Interviewer: The binder covers a largely hydrophobic face of strands and adjoining loops on a bacterial 7TM-DISM receptor extracellular domain-containing protein.

The target sequence is: MLAGLTFQSILATGSQELGDGKGPDGAGLFDLFFDNIDLPGFVDRPALLLLATKNVHLDMNFITINAPRTVTTQSYEQTKDQDWFVWRILPNPSDTWILQTHLIPSGKLGTTRNTIGIHTRNEQGRQARVRDAFSVARIFLMYHGSQ

The starting design, a helical minibinder of 94 residues, is: VSPAALKAMKKMINKMMDQFPKDIKKSMKKNKGSTALLIIVVLATLSDDKKERKKALKELKKLVKKAEKTGDKQFTAIAQTMLINAKENSKFLN

This is the structural model for those sequences.
Amino acid sequence: MLAGLTFQSILATGSQELGDGKGPDGAGLFDLFFDNIDLPGFVDRPALLLLATKNVHLDMNFITINAPRTVTTQSYEQTKDQDWFVWRILPNPSDTWILQTHLIPSGKLGTTRNTIGIHTRNEQGRQARVRDAFSVARIFLMYHGSQ
Amino acid sequence: VSPAALKAMKKMINKMMDQFPKDIKKSMKKNKGSTALLIIVVLATLSDDKKERKKALKELKKLVKKAEKTGDKQFTAIAQTMLINAKENSKFLN
Repeated sequence: MLAGLTFQSILATGSQELGDGKGPDGAGLFDLFFDNIDLPGFVDRPALLLLATKNVHLDMNFITINAPRTVTTQSYEQTKDQDWFVWRILPNPSDTWILQTHLIPSGKLGTTRNTIGIHTRNEQGRQARVRDAFSVARIFLMYHGSQ
Repeated sequence: VSPAALKAMKKMINKMMDQFPKDIKKSMKKNKGSTALLIIVVLATLSDDKKERKKALKELKKLVKKAEKTGDKQFTAIAQTMLINAKENSKFLN
């Protein structure tokens, strides 16, 4: 079981801010994407995404794995039958880092060119100027690799 | 969970923890054995084997209760979040 379990560091240094109003448009980032993720030796078994968060006040924020750019928090019921994944980010309104874990079922990741998205939305789940402002830090993907 | 598997997971956790923010790192280092077991059990909740998934969810609930008894609020929040994620993901399994 644990033989061949490995991990990939997705966010290598520092932290990223979503919704903080400091972006080029004065709104901050609504969507943060990490593209072109390769998983050497990937075996299609369940994986675990580890994500450090703080100041998550609302419950409409979400992660995506290889998903269409049009998905929302309402899309996670649809992900059951798709080759992509969407799941909500749990609130943690504290200015203290916590670690969230997101179980990624088989069929959602591939060996090459994976995309992970982190998304902020307002209380109605929309991209609006008033939305959640939260921080993400290191992102790790634990997966089964061939021996 | 075999002792060898737990030892291997602890080693992997140590490598990852050096990269996390200091307050997460401190909390998980204090609870290194429980952290490794939590992650192993969380991965088992998505096993293809229905019996293994049910056993893993039961064990995860026990580990969260153990975390609550430590008095470490940050570690407890991490463990509770893992349980909530696992329960939500189980809705999509047969």

How do they meet?

Designer: Every structure and binding effect here is computed, not measured. The binder's first helix lies over target Phe7, Phe140 and Met142, its second meets target Trp97, and its third reaches target Pro46 and Leu103. Its fifth runs along the target strand containing Thr101 toward Trp87 and Tyr76.

Interviewer: The starting design is the current lead. What happens with Phe20→Ile and Thr81→Pro?

Designer: Binder Phe20, in a loop, rests against target Leu99, Arg138 and Phe140, while Thr81, in the fifth helix, meets target Leu90 and Gln100. Predicted binding is weaker. Ile20 keeps only target Phe140, and Pro81 only target Leu90. Lost aromatic coverage or helix strain from proline could be responsible.

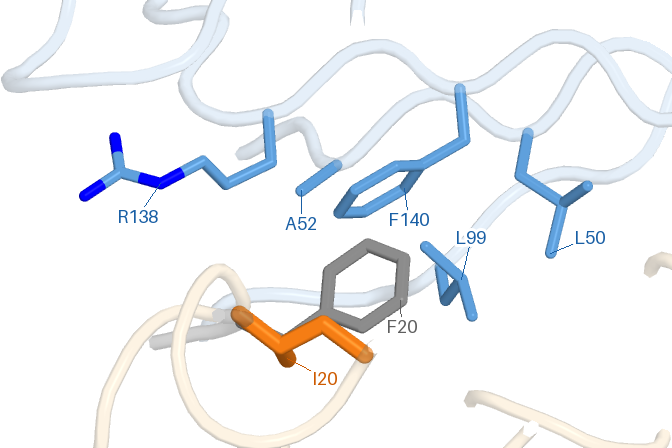
Phe20→Ile, with the old side chain gray, the new one orange, and target residues including Leu99, Arg138 and Phe140 blue. Each close-up shows one of several predicted models, with close polar atoms joined by dashes; the text goes by what most predictions agree on, which may be fewer bonds.

Interviewer: What about Asp23→Thr, in the second helix?

Designer: The aspartate touches target Trp97 and hydrogen-bonds to its backbone. The edit is predicted to be tolerated, but without a gain it is not kept. Threonine only grazes that tryptophan, suggesting the bond is dispensable or offset by new contacts elsewhere.

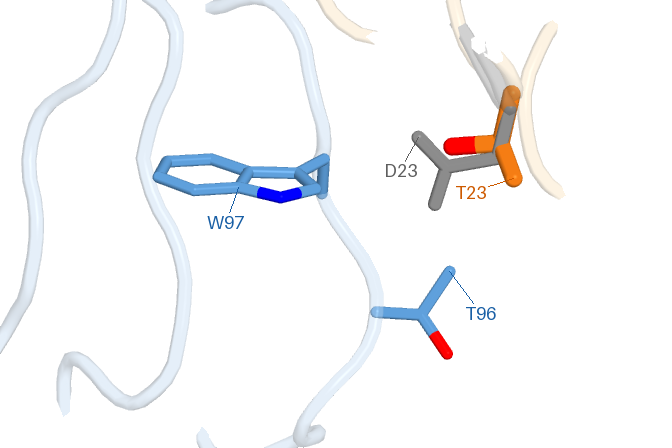
Asp23→Thr beside target Thr96 and Trp97.

Interviewer: And Gln74→Trp with Ile84→Met, both in the fifth helix?

Designer: The glutamine hydrogen-bonds to the backbone of target Trp97, and the isoleucine touches target Leu90. This candidate comes out behind in the prediction. Methionine retains the leucine contact, while the new tryptophan leans on target Ile98 without the backbone bond. That trade may be the cost, though neither edit is isolated.

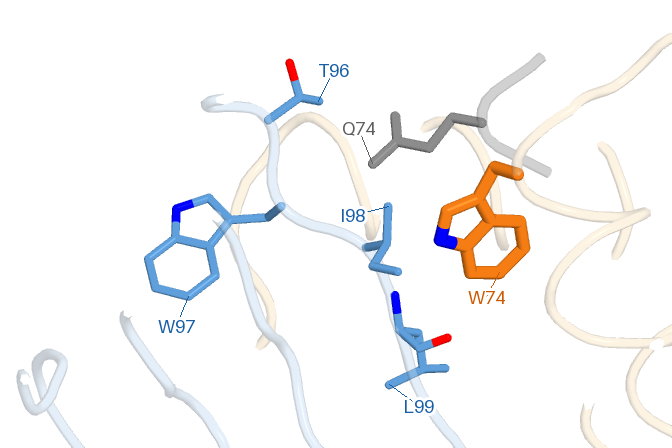
Gln74→Trp near target Thr96, Trp97 and Ile98.

Interviewer: How do Ile84→Val and Glu88→Arg fare?

Designer: Binder Ile84 meets target Leu90, and Glu88, a turn along, hydrogen-bonds to target Trp87 and forms a salt bridge with target Arg88. Predicted affinity is about unchanged, so the current lead stays. Valine still reaches the leucine. The new arginine lies against target Trp87 and Leu90 and bonds to the backbone of target Arg88, perhaps compensating for the lost charge pair.

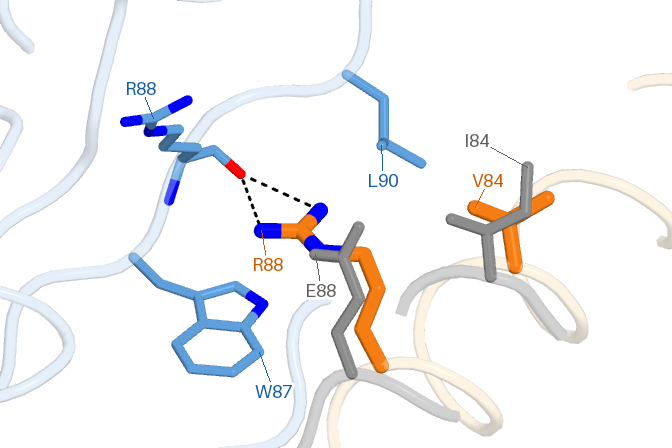
Glu88→Arg and Ile84→Val with target Trp87, Arg88 and Leu90.

Interviewer: What comes of Glu88→Asn with Phe92→Ile?

Designer: The glutamate engages target Trp87 and Arg88, and binder Phe92, near the fifth helix's end, touches target Tyr76, Glu77, Lys80 and Trp87. Predicted binding is stronger, and this candidate becomes the current lead. Asparagine makes little contact, but isoleucine nestles among target Tyr76, Phe85, Trp87, Leu103 and Pro105. A branched aliphatic side chain may suit this hydrophobic patch better than a ring, although either edit could contribute.

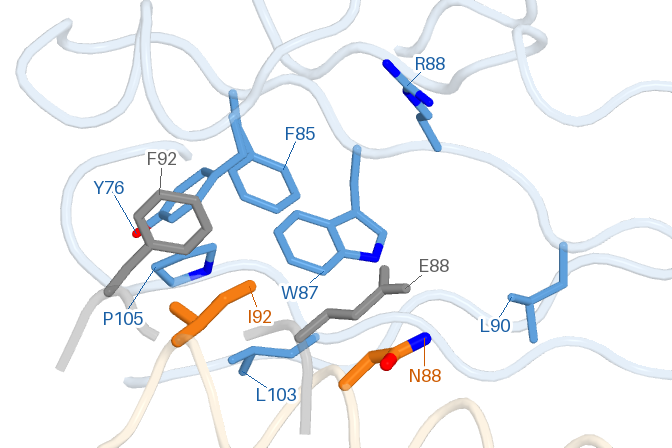
Phe92→Ile and Glu88→Asn with target Tyr76, Phe85, Trp87, Arg88 and Leu103.

Interviewer: What about Gln19→Leu with Asn88→Glu?

Designer: Binder Gln19, in the first helix, now hydrogen-bonds to target Ser9 and Arg138 and touches Phe140. The asparagine only brushes target Trp87 and Leu90. Together the edits are expected to hurt. Leucine meets target Phe7 and Phe140 and has a backbone bond to Arg138, but loses the Ser9 bond. Glutamate regains its salt bridge with target Arg88, which apparently cannot make the pair worthwhile.

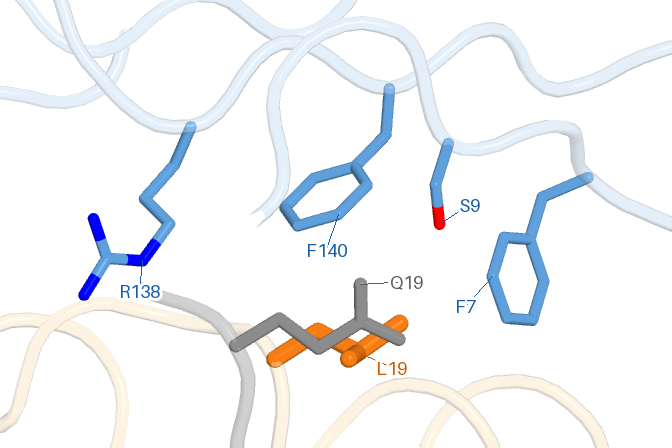
Gln19→Leu among target Phe7, Ser9, Arg138 and Phe140.

Interviewer: And Leu46→Val, in the third helix?

Designer: In the current lead, this leucine sits against target Leu48 and Leu103. Predicted affinity rises sharply, and the edit is carried forward. Valine instead contacts target Leu5, Pro46 and Ala47, while binder Val41 gains target Thr101. The shorter side chain may let the helix settle more comfortably against the sheet.

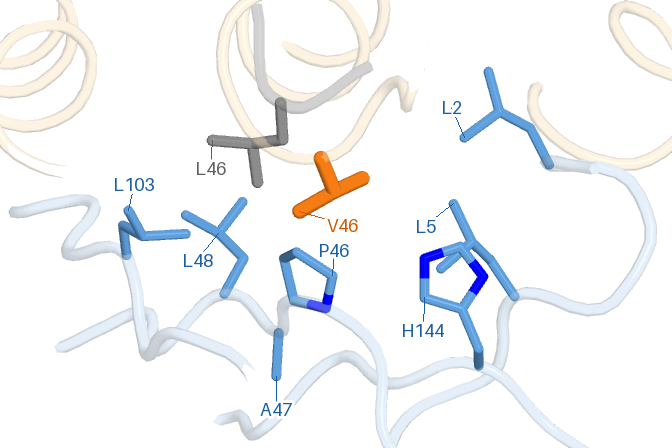
Leu46→Val with target Leu5, Pro46, Ala47, Leu48 and Leu103.

Interviewer: How about Asn85→Asp and Leu93→Ile, in the fifth helix?

Designer: The asparagine touches target Gln100 and hydrogen-bonds to the backbone of target Thr101, and the leucine meets target Leu103. The prediction is about level, so neither edit is kept. The backbone bond and the Leu103 contact survive, which may explain why. Binder Val46 loses its new contacts here, so those alone probably don't explain its benefit.

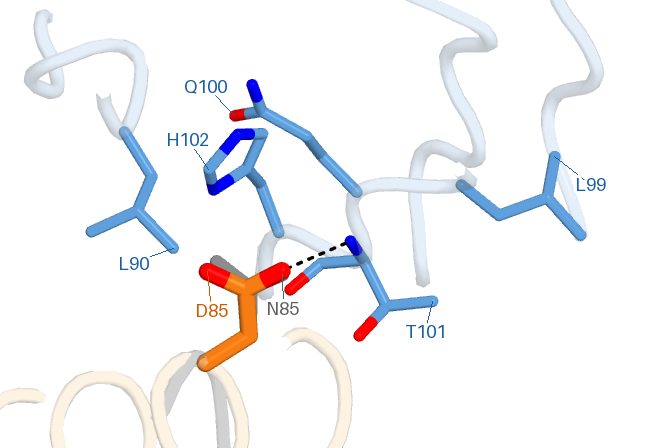
Asn85→Asp beside target Gln100, Thr101 and His102.

Interviewer: What does Lys15→Leu do in the first helix?

Designer: The lysine lies against target Phe7. Predicted binding hardly moves, and the current lead stands. Leucine touches the same ring, presumably supplying what the lysine's hydrocarbon stem already offers.

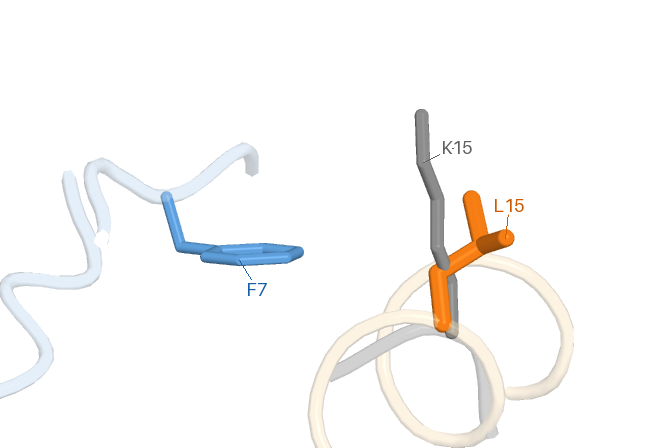
Lys15→Leu next to target Phe7.

Interviewer: And Glu52→Ala, in the fourth helix?

Designer: The glutamate only skims target Leu2. The edit is predicted to be neutral and is not adopted. Alanine has no lasting target contact, consistent with a peripheral position.

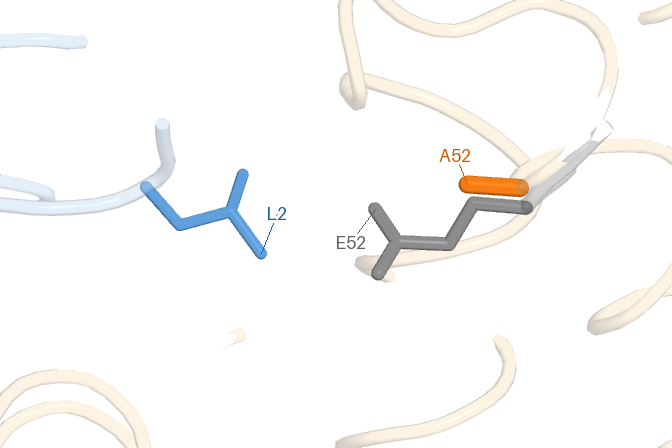
Glu52→Ala with target Leu2.

Interviewer: What happens with Ala8→Phe and Met16→Leu, both in the first helix?

Designer: The alanine scarcely reaches target Ala3, whereas the methionine spans target Phe7, Leu50, Phe140 and Met142. The candidate roughly ties in the prediction, leaving the current lead in place. Phenylalanine rests on target Ala3, and leucine keeps target Phe7 and Phe140. A gain at one site might balance a loss at the other, or both may matter little.

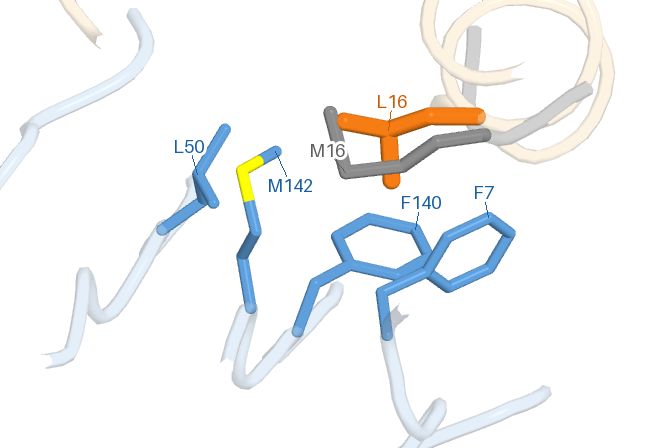
Met16→Leu among target Phe7, Leu50, Phe140 and Met142.

Interviewer: How do the loop edits Phe20→Leu and Asp48→Ala fare?

Designer: The phenylalanine covers target Leu99 and Phe140, and the aspartate forms a salt bridge with target Arg45. The pair is predicted to be severely damaging. Leucine keeps the ring's partners, but alanine loses hold of the target, and several third-helix contacts shift. The missing salt bridge is a plausible cause, though a poorer fit without the ring is also possible.

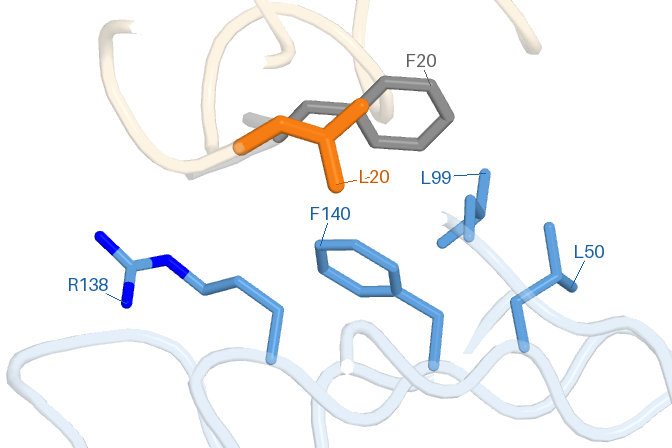
Phe20→Leu with target Leu50, Leu99, Arg138 and Phe140.

Interviewer: What about Gln19→Asn with Asp48→Glu?

Designer: The glutamine now touches target Phe7 and Phe140, and the aspartate pairs with target Arg45. Predicted affinity holds steady, and the current lead is retained. Asparagine keeps target Phe140 and has a backbone hydrogen bond to target Arg138. Glutamate preserves the salt bridge and reaches target Pro46, suggesting that charge matters more than length here.

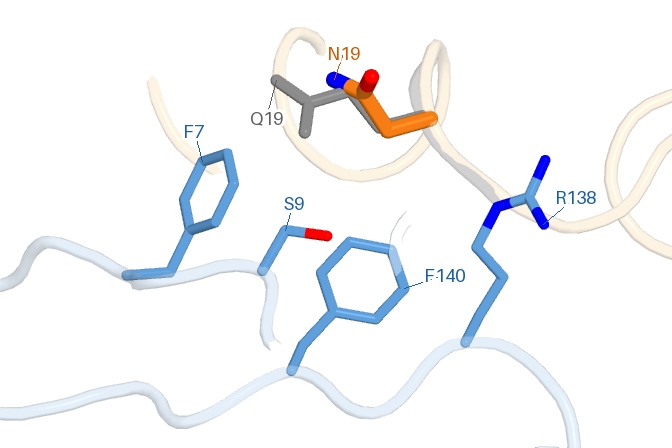
Gln19→Asn near target Phe7, Ser9, Arg138 and Phe140.

Interviewer: And Gln19→Val alone?

Designer: It replaces the same glutamine over target Phe7 and Phe140. The edit is expected neither to help nor to hurt, and is not kept. Valine touches target Phe140, with a backbone bond to target Arg138, so a polar side chain seems unnecessary here.

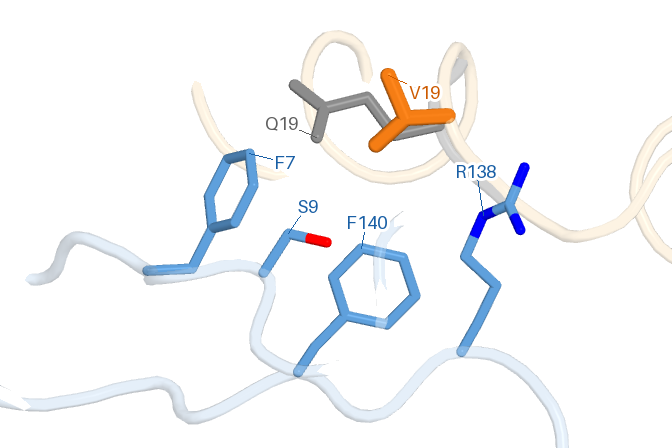
Gln19→Val near target Phe7, Ser9, Arg138 and Phe140.

Interviewer: What follows from Gln74→Glu and Asn85→Gln?

Designer: Binder Gln74 hydrogen-bonds to the target backbone at Trp97, and binder Asn85 does so at Thr101. Predicted affinity falls. The new glutamine keeps its backbone bond and adds bonds to target Gln100 and Thr101, but glutamate only touches target Thr96. Its carboxylate cannot donate a hydrogen bond as the amide can, which may explain the decline, though the longer side chain at binder position 85 could also contribute.

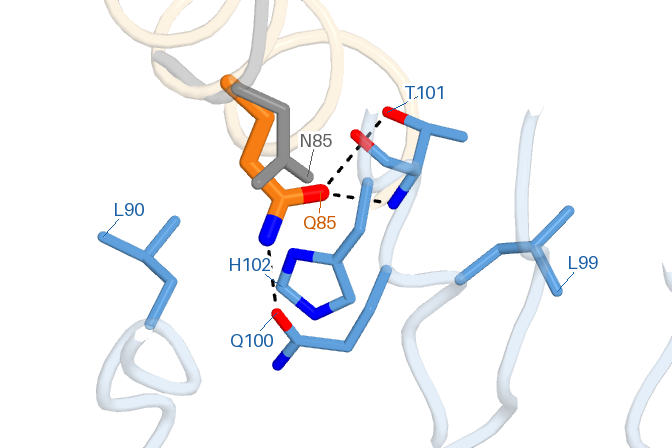
Asn85→Gln beside target Leu90, Gln100 and Thr101.

Interviewer: How does Lys15→Val compare?

Designer: The lysine's partner is again target Phe7. Predicted binding is much the same, so lysine stays. Valine maintains the contact, as leucine does, suggesting that this ring accepts various aliphatic neighbours.

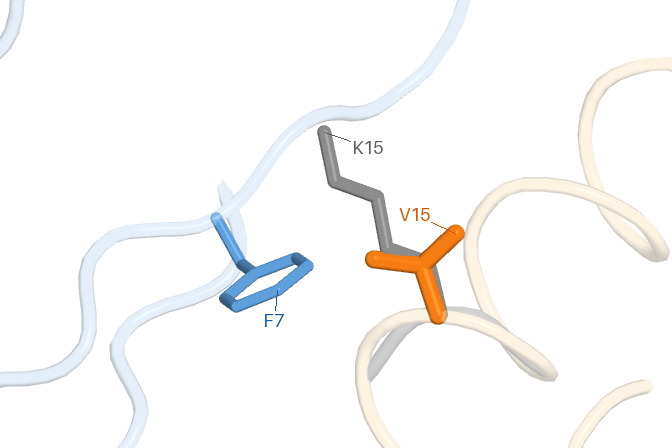
Lys15→Val next to target Phe7.

Interviewer: What about Leu38→Asn with Ile92→Thr?

Designer: The leucine, in the third helix, just brushes target Leu50, while the isoleucine contacts target Tyr76, Phe85, Trp87 and Leu103. This candidate comes out behind in the prediction. Asparagine makes no stable target contact, and threonine retains only target Tyr76 and Trp87. The smaller, polar threonine probably fills the patch less well, though asparagine might also disturb the binder's own packing.

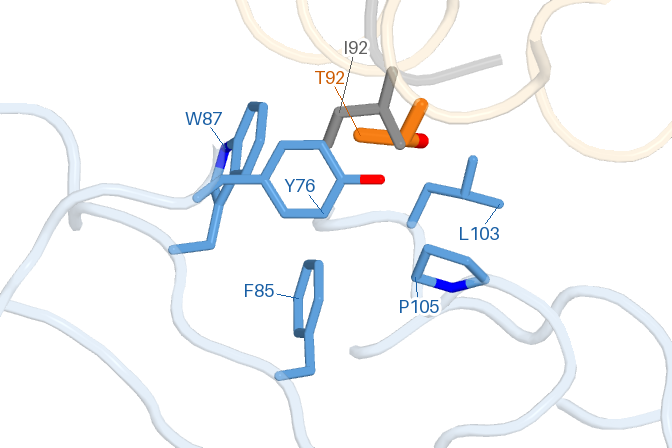
Ile92→Thr among target Tyr76, Phe85, Trp87 and Leu103.

Interviewer: Which design is best overall?

Designer: The one carrying Leu46→Val, Glu88→Asn and Phe92→Ile. Its predicted binding is far stronger than the starting design's, and its interface is modelled with confidence.

Its sequence is: VSPAALKAMKKMINKMMDQFPKDIKKSMKKNKGSTALLIIVVLATVSDDKKERKKALKELKKLVKKAEKTGDKQFTAIAQTMLINAKNNSKILN

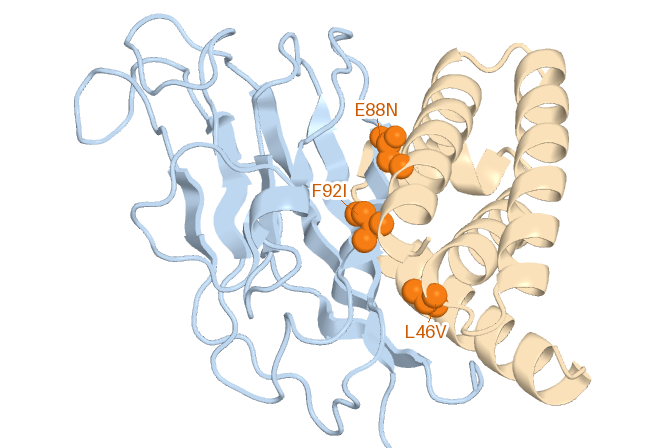
The whole final complex, with the target pale blue, the binder pale orange, and side chains that differ from the start as orange spheres.

Interviewer: So what does this target want from a binder?

Designer: The predictions favor hydrophobic side chains sized to their sites. The clearest case is valine over leucine at binder position 46. Paired edits also point to isoleucine at binder position 92, against target Tyr76, Phe85, Trp87 and Leu103, and phenylalanine at 20, over target Leu99 and Phe140.

Around these, again judging from paired edits, they favor an acidic residue at binder position 48 facing target Arg45, and glutamine at 74 bonding to the backbone of target Trp97. Asparagine or aspartate at 85 maintains the link to target Thr101. Binder positions 15, 19, 23 and 52 accept the single edits described without gain.

The predictions argue against combinations that remove the salt bridge at 48, the amide at 74 or the ring at 20, put proline in the fifth helix, or make positions 38 and 92 polar.